A helical minibinder against a Bacillota acyltransferase domain

A glycine sits at the start of a helix in this site, and with no side chain to shield it, its backbone lies open to a partner. It belongs to our target, a phospholipid/glycerol acyltransferase domain-containing protein from Bacillota.

The target sequence: MRPIEYDLPRKKQPIFACFKGILRPFRRKPRVVFLGGESEGSCLYLANHANKMGPMTYEMFFPVYHVKWGAHEMLGNYAMRKAYLRDVLYMQKNKMGKNKAAFKAAFEAFFSKYVYRGMKFLPTYPDGRLAKTVKKSVEILENGISLMIFPENSNAGYSDELSEFFSGFVLVAELYRRRHGEDIPVRPVYYHKKKRLIVADVPRTLGEYKAEGRSRDEIAEDFRLKTNDLFRRIESGEFDRP

The starting binder, 78 residues long: MSRRERAIRRAAREIIRQLRERGARTFNREVYFDVMLENVDRFDDDFLHQVAIVVLMRVLGLPREEAKEKLREIFRAA

Co-folded model of the target and the binder:
Amino acid sequence: MRPIEYDLPRKKQPIFACFKGILRPFRRKPRVVFLGGESEGSCLYLANHANKMGPMTYEMFFPVYHVKWGAHEMLGNYAMRKAYLRDVLYMQKNKMGKNKAAFKAAFEAFFSKYVYRGMKFLPTYPDGRLAKTVKKSVEILENGISLMIFPENSNAGYSDELSEFFSGFVLVAELYRRRHGEDIPVRPVYYHKKKRLIVADVPRTLGEYKAEGRSRDEIAEDFRLKTNDLFRRIESGEFDRP
Amino acid sequence: MSRRERAIRRAAREIIRQLRERGARTFNREVYFDVMLENVDRFDDDFLHQVAIVVLMRVLGLPREEAKEKLREIFRAA
């Protein structure tokens, strides 16, 4: 099988590296806890978005090299990126006023091409082109590279407790199982901004759910509940330092 | 009509049949996902997108551009 490197962002990302260097003094490094230890091979991580900068936090500080799902509009031309930033990220999700959103989107879109490529986003689509994303996702995992998906419904904005998980990630696990006869491990991950803490739960597999006869939506719901359980355990102080 | 277009229409007819057998009167995203997973290694990625469009066109009686927009609504939650 050909190496997946052909489909990943170029290894040399000097503009993104510079951007990270500028940001690093202003970003407090979170502590990272892996329940049951780090996985030895590639893994599918299901993470909360936390806020607009959540994916950058994972890129800078999550210790596992990973590719992320992201909206295809942010991997398009300047006009596509500006419109998505203005209408979806600022106005819809962050409830920002029209004029402020337009100004920030125009400015941010100028640099976002390099940032989104540097963060290793794989484009997702709200239509049948999702097949491309699923196929590439399995190829990435087959080559020993982990994948991070933010499956929460954030159309109304970001919240600490996640109200709904979309089930598209289940397709990745199903295709991987179909091709290999074994399951890719799937791990919930929760980034708690206030406590500066990232907790990754123990791995689970599709086979566990198939033995119970669970549908894709039921699988997604169980992972949502497990991810919210991480939030509650963090809030209770389970992972606090003495 | 090209060989590819004939294949797309055949697959669309099969999906519609499966929907009707299950009592569904509209596009069933989960049946599409099953078809996609079964065929992802046999066909290019655009094939399955085109199948979904044709199914929506036929089931809902929509012109192609309206079917594309409806498809985006349905898949927004995937």

All the structures here are predictions, and each statement about binding comes from assessing those models, with nothing measured.

That glycine is the target's G128, and the binder's Y32 and H49 both hydrogen bond to its backbone. The binder's second helix lies across the target's A131 and L171 and forms salt bridges with its R179 and R216, while the third and fourth helices meet the target's stretch from P126 to K132. We compare each mutant with the template, meaning the best design so far. Mutations are always in the binder.

We begin with E38K/F75Y. E38, in the second helix, grazes the target's R178, and F75, in the fourth, rests against its P126 and D127. The mutant ranks about the same, so the template stays. Lysine still only grazes R178, while tyrosine extends its contacts to G128 and L130. Touching more of the target brings no net gain here.

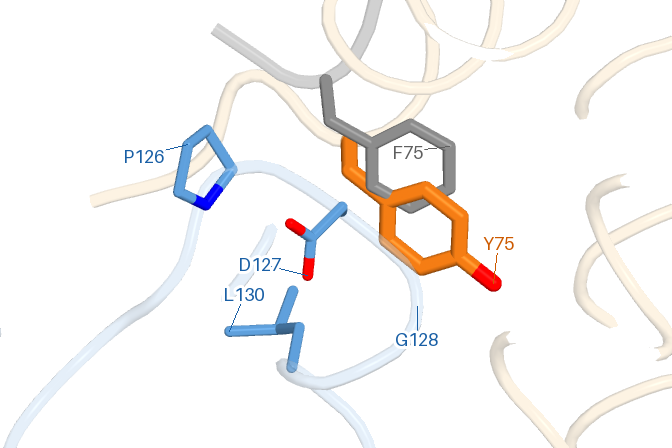
F75Y beside the target's P126, D127, G128 and L130, with the old side chain gray, the new one orange and target residues blue. Only one of the repeated predictions is pictured each time, with dashes for its possible hydrogen bonds; the text goes by what most predictions agree on, which may be fewer bonds.

H49N changes a third-helix histidine that lies against the target's D127, G128 and R129 and hydrogen bonds to the G128 backbone. Predicted binding is essentially unchanged, and we keep the template. Asparagine loses the R129 contact but preserves the hydrogen bond, which suggests that a smaller polar group can do this job.

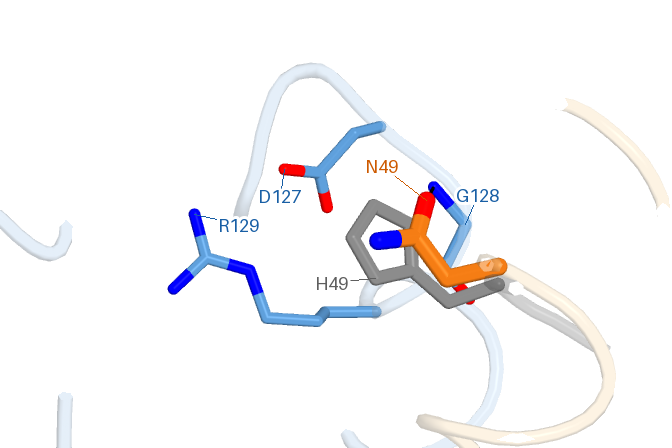
H49N with the target's D127, G128 and R129.

L71Y replaces a fourth-helix leucine that touches the target's D127. This mutant is predicted to bind far more weakly. Tyrosine retains that contact and even adds a hydrogen bond to the G128 backbone, but the binder's M36 and L37 lose contact with the target's A131 and L175, respectively. The larger ring may disturb how the helices sit together.

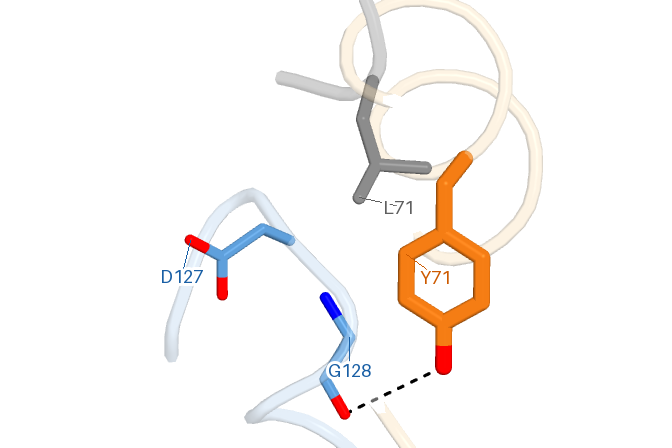
L71Y with the target's D127 and G128.

In F33Y, we add a hydroxyl to a second-helix ring that leans on the target's L171. The mutant ranks worse. Tyrosine touches both L171 and R216, without a hydrogen bond to either. Perhaps the rigid ring holds its hydroxyl where it finds no partner, though the contacts do not settle this.

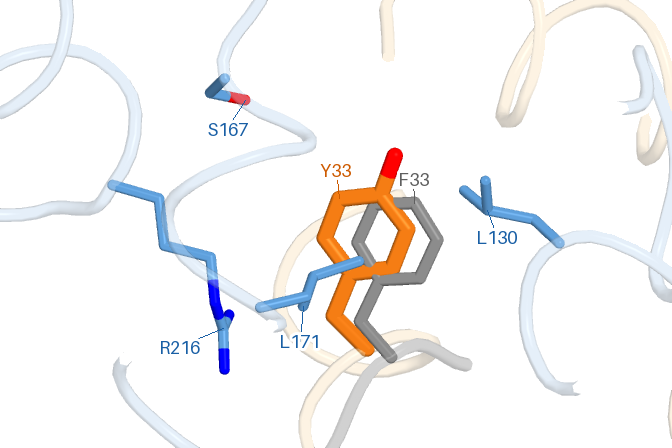
F33Y among the target's L130, S167, L171 and R216.

F75E puts an acid in place of the ring lying against the target's P126 and D127. The modelled interface improves, and this becomes the template. Glutamate reaches L130, touching it and hydrogen bonding to its backbone. L130 is near the start of a helix, where backbone NH groups often lack partners, so a carboxylate plausibly offers something neither aromatic residue could.

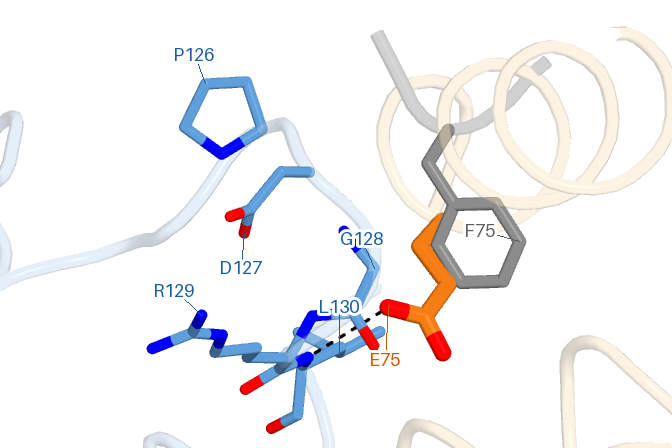
F75E with the target's P126, D127, G128, R129 and L130.

Now take L71N. In this template, L71 has no consistent contact with the target. The mutation is computed to be strongly unfavorable. Asparagine only brushes the target's D127 and G128, and the binder's E75 gains a hydrogen bond to the G128 backbone. Interface contacts do not explain the loss; leucine may be supporting the binder's own fold.

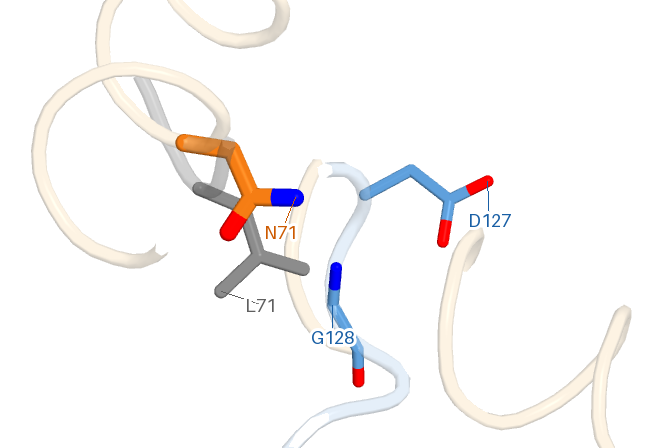
L71N near the target's D127 and G128.

L48H alters a third-helix leucine just within reach of the target's A131. The ranking hardly moves, and the template stands. Histidine makes fuller contact with A131 but forms no hydrogen bond there, so the closer fit seems to add little.

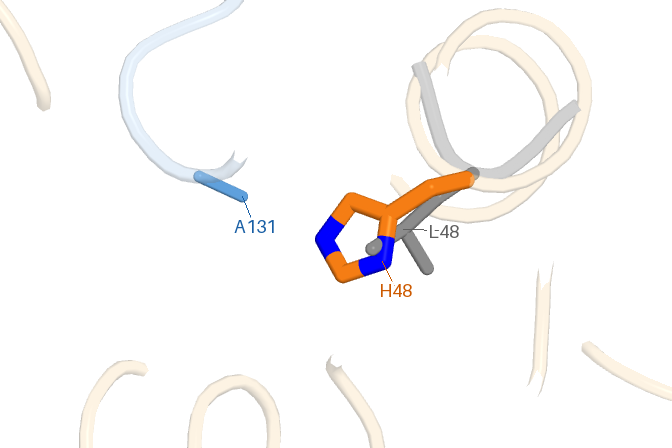
L48H next to the target's A131.

L37F enlarges a second-helix side chain that meets the target's L171 and E174. The mutant is predicted to bind about as well, and leucine stays. Phenylalanine covers A131, V134 and L171, and its backbone hydrogen bonds to R178. This nonpolar patch apparently accepts either hydrophobic residue.

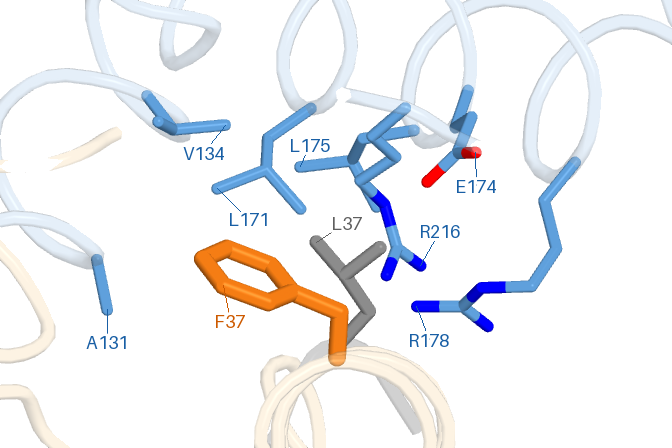
L37F with the target's A131, V134, L171, E174, L175, R178 and R216.

With R72F, we replace a fourth-helix arginine that touches the target's D127. The modelled interface is no better and no worse, so the template is unchanged. The ring settles against P126, and the binder's A78 gains a backbone hydrogen bond with the target's S167. The arginine had no salt bridge to D127, which may be why its charge is dispensable.

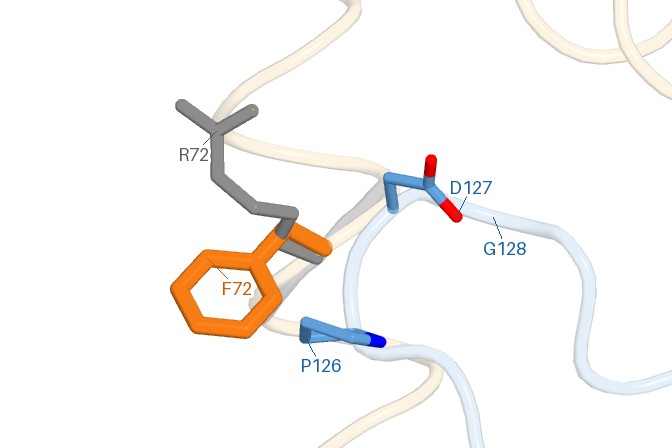
R72F with the target's P126, D127 and G128.

D41A removes a second-helix carboxylate that forms a salt bridge with the target's R179. The mutant is predicted to bind worse. Alanine makes no lasting contact with the target, and the lost charge pair is the likely cause, since this edge of the site is basic.

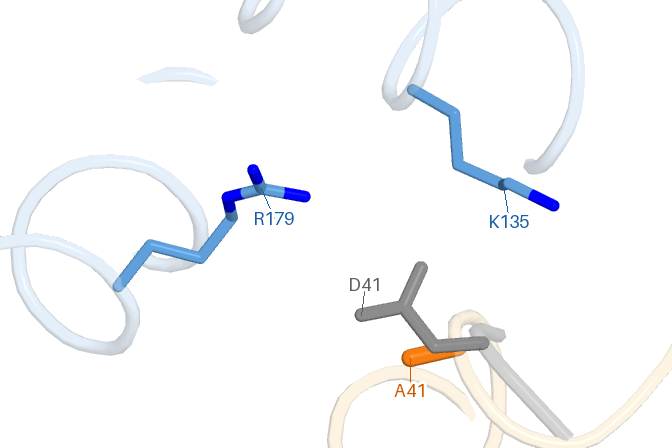
D41A near the target's K135 and R179.

E38K, now on its own, reverses the charge of a residue that skims the target's R178. The mutation is computed to be neutral and is not carried forward. Lysine stays just as peripheral. Compare position 41: an acid seems to count when it is actually paired, and much less when it is merely near an arginine.

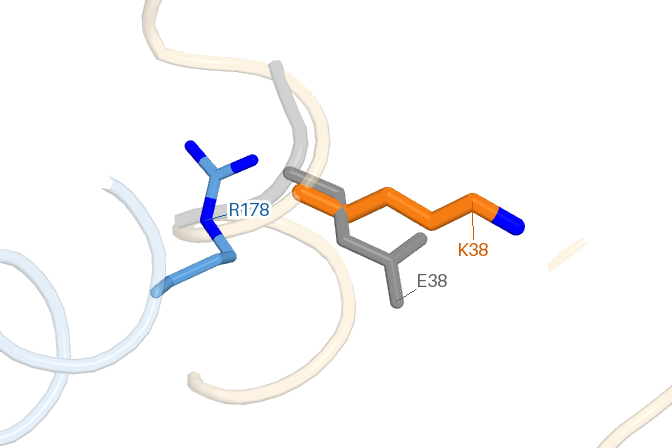
E38K near the target's R178.

E30Y/L37R changes two second-helix positions. E30 holds the target's R216 through a salt bridge and a backbone hydrogen bond, close to the like-charged D217, while L37 touches its L171 and E174. The mutant ranks far worse. The prediction cannot place it reliably on the target, so there are no new contacts to read. Losing the salt bridge could be responsible, as could forcing a charge onto a nonpolar patch; we cannot separate the two.

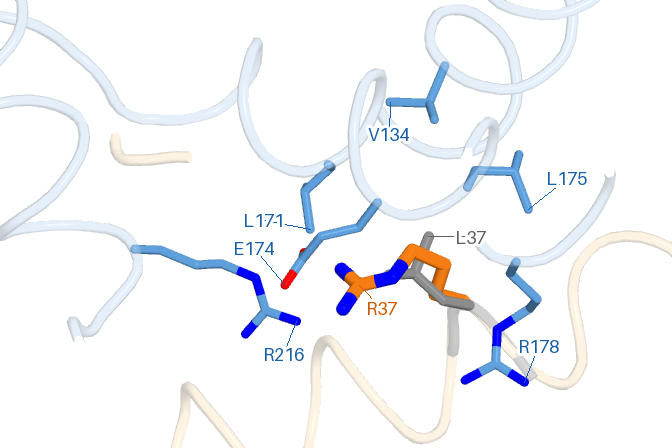
L37R, with the mutant laid onto the template's pose, among the target's V134, L171, E174, L175, R178 and R216.

F33Q exchanges the ring that now touches the target's L130 and L171 for a flexible amide. This mutant is predicted to bind more tightly and takes over as the template. Glutamine keeps the L171 contact and hydrogen bonds to R216. The pose shifts too: the binder's L37 now reaches the target's A131 and V134, and E30 gives up its salt bridge with R216 and moves away from D217. Unlike tyrosine, glutamine can presumably bend to put its polar tip on the arginine, although the new pose may share the credit.

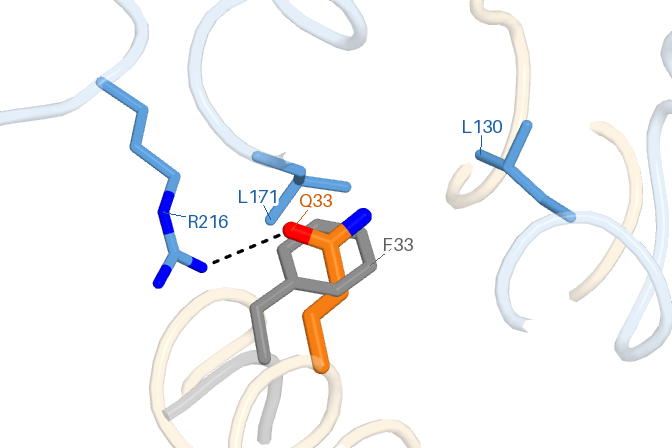
F33Q with the target's L130, L171 and R216.

We return to L71N in this shifted pose, where leucine lies against the target's D127 and G128. The modelled interface deteriorates. Asparagine holds on to D127 but loses G128. Taken with the earlier mutants, this suggests that leucine's size and nonpolar character matter whether or not it touches the target.

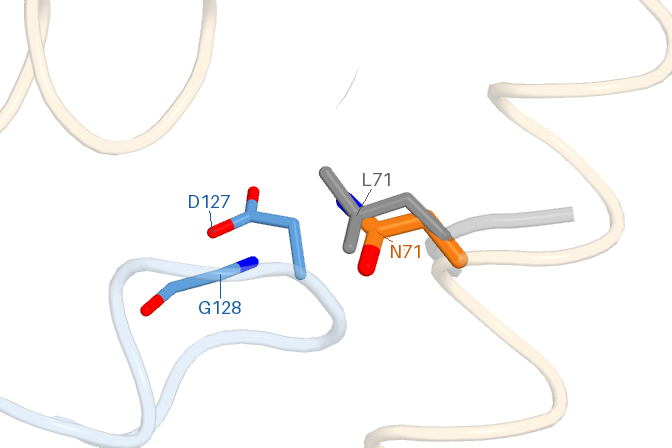
L71N with the target's D127 and G128 in the shifted pose.

V40A trims a second-helix valine that contacts the target's A131, K132 and K135, with a backbone hydrogen bond to K132. The mutant ranks level with the template, which we retain. Alanine touches only K135, while the backbone of the binder's L37 picks up a hydrogen bond to that lysine, possibly offsetting the loss.

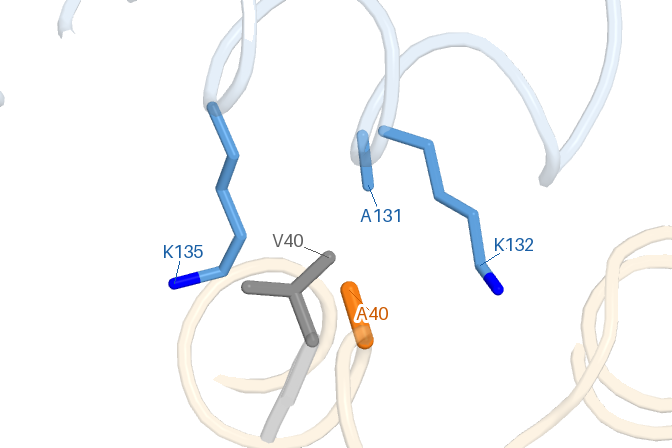
V40A with the target's A131, K132 and K135.

L71I/A77Y pairs a change at the leucine touching the target's D127 and G128 with one in the binder's tail, where A77 meets the target's W69. The combination is computed to be highly unfavorable. Tyrosine spreads across L130, S167, G168 and L171, while isoleucine leaves D127 and G128 and only just reaches P126. The sensitivity of position 71 makes it a suspect, but the bulky tyrosine could also be at fault.

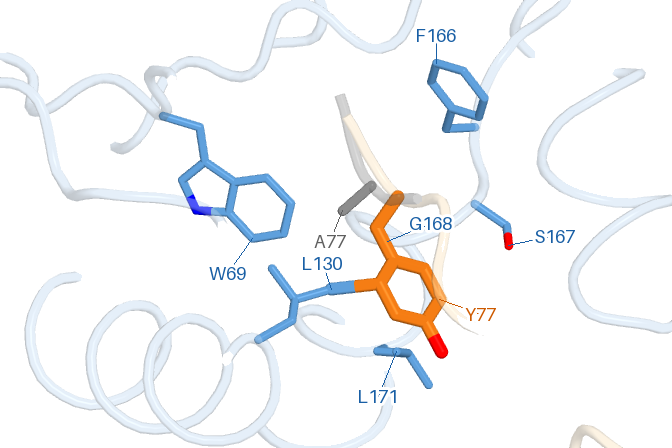
A77Y among the target's W69, L130, F166, S167, G168 and L171.

D45L/H49N makes two changes in the third helix. D45 sits against the target's P3, R129 and K132, and H49 now touches only its D127. The mutant is predicted to bind better and becomes the template. Leucine lies against Y125, R129 and K132, while asparagine touches D127 and R129 and restores the hydrogen bond to the G128 backbone. Elsewhere, the binder's R29 gains a hydrogen bond to the target's S167, and its R76 a salt bridge with E164. Leucine probably suits the aromatic ring and the long nonpolar stems of the two basic residues. But H49N was neutral only in an earlier template, so neither mutation can claim the gain alone.

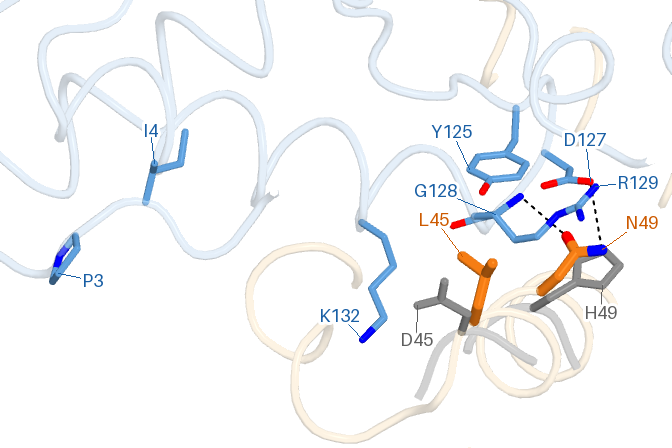
D45L/H49N with the target's P3, I4, Y125, D127, G128, R129 and K132.

That makes F33Q/D45L/H49N/F75E the best design overall. It ranks far better than the start, and its interface is predicted with confidence.

The final sequence: MSRRERAIRRAAREIIRQLRERGARTFNREVYQDVMLENVDRFDLDFLNQVAIVVLMRVLGLPREEAKEKLREIERAA

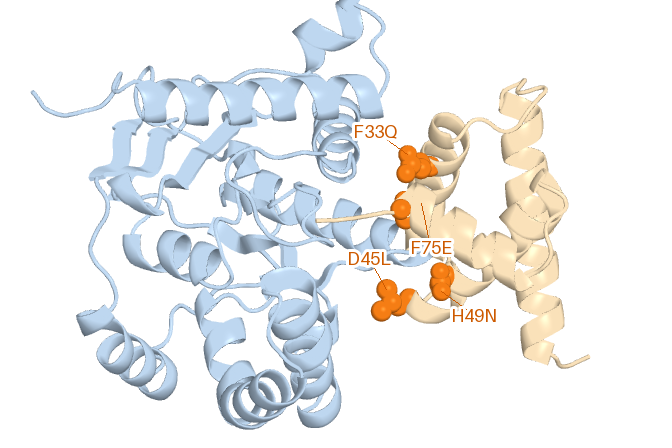
The final complex, with the target pale blue, the binder pale orange and the side chains that differ from the start as orange spheres.

So what does this target want? Around its G128, the predictions favor compact polar groups able to reach the backbone. Glutamate at binder position 75 does better than an aromatic ring, though its hydrogen bond to the target's L130 is not seen in the final model. Asparagine at 49 bonds to the target's G128 and is favored together with leucine at 45, which covers Y125, R129 and K132.

Along the binder's second helix, the predictions favor glutamine at 33, bridging the target's L171 and R216, and a hydrophobic residue at 37 for its A131, V134 and L171. They also favor an acid at 41, which pairs with the target's R179 at first and K135 in the end. Binder positions 38, 40, 48 and 72 tolerate the substitutions tried.

The predictions argue against replacing the binder's L71, putting tyrosine at 33, removing the charge at 41, and the pairs E30Y/L37R and L71I/A77Y. On this surface, touching more target residues is not enough, and the models favor side chains whose chemistry matches what they meet.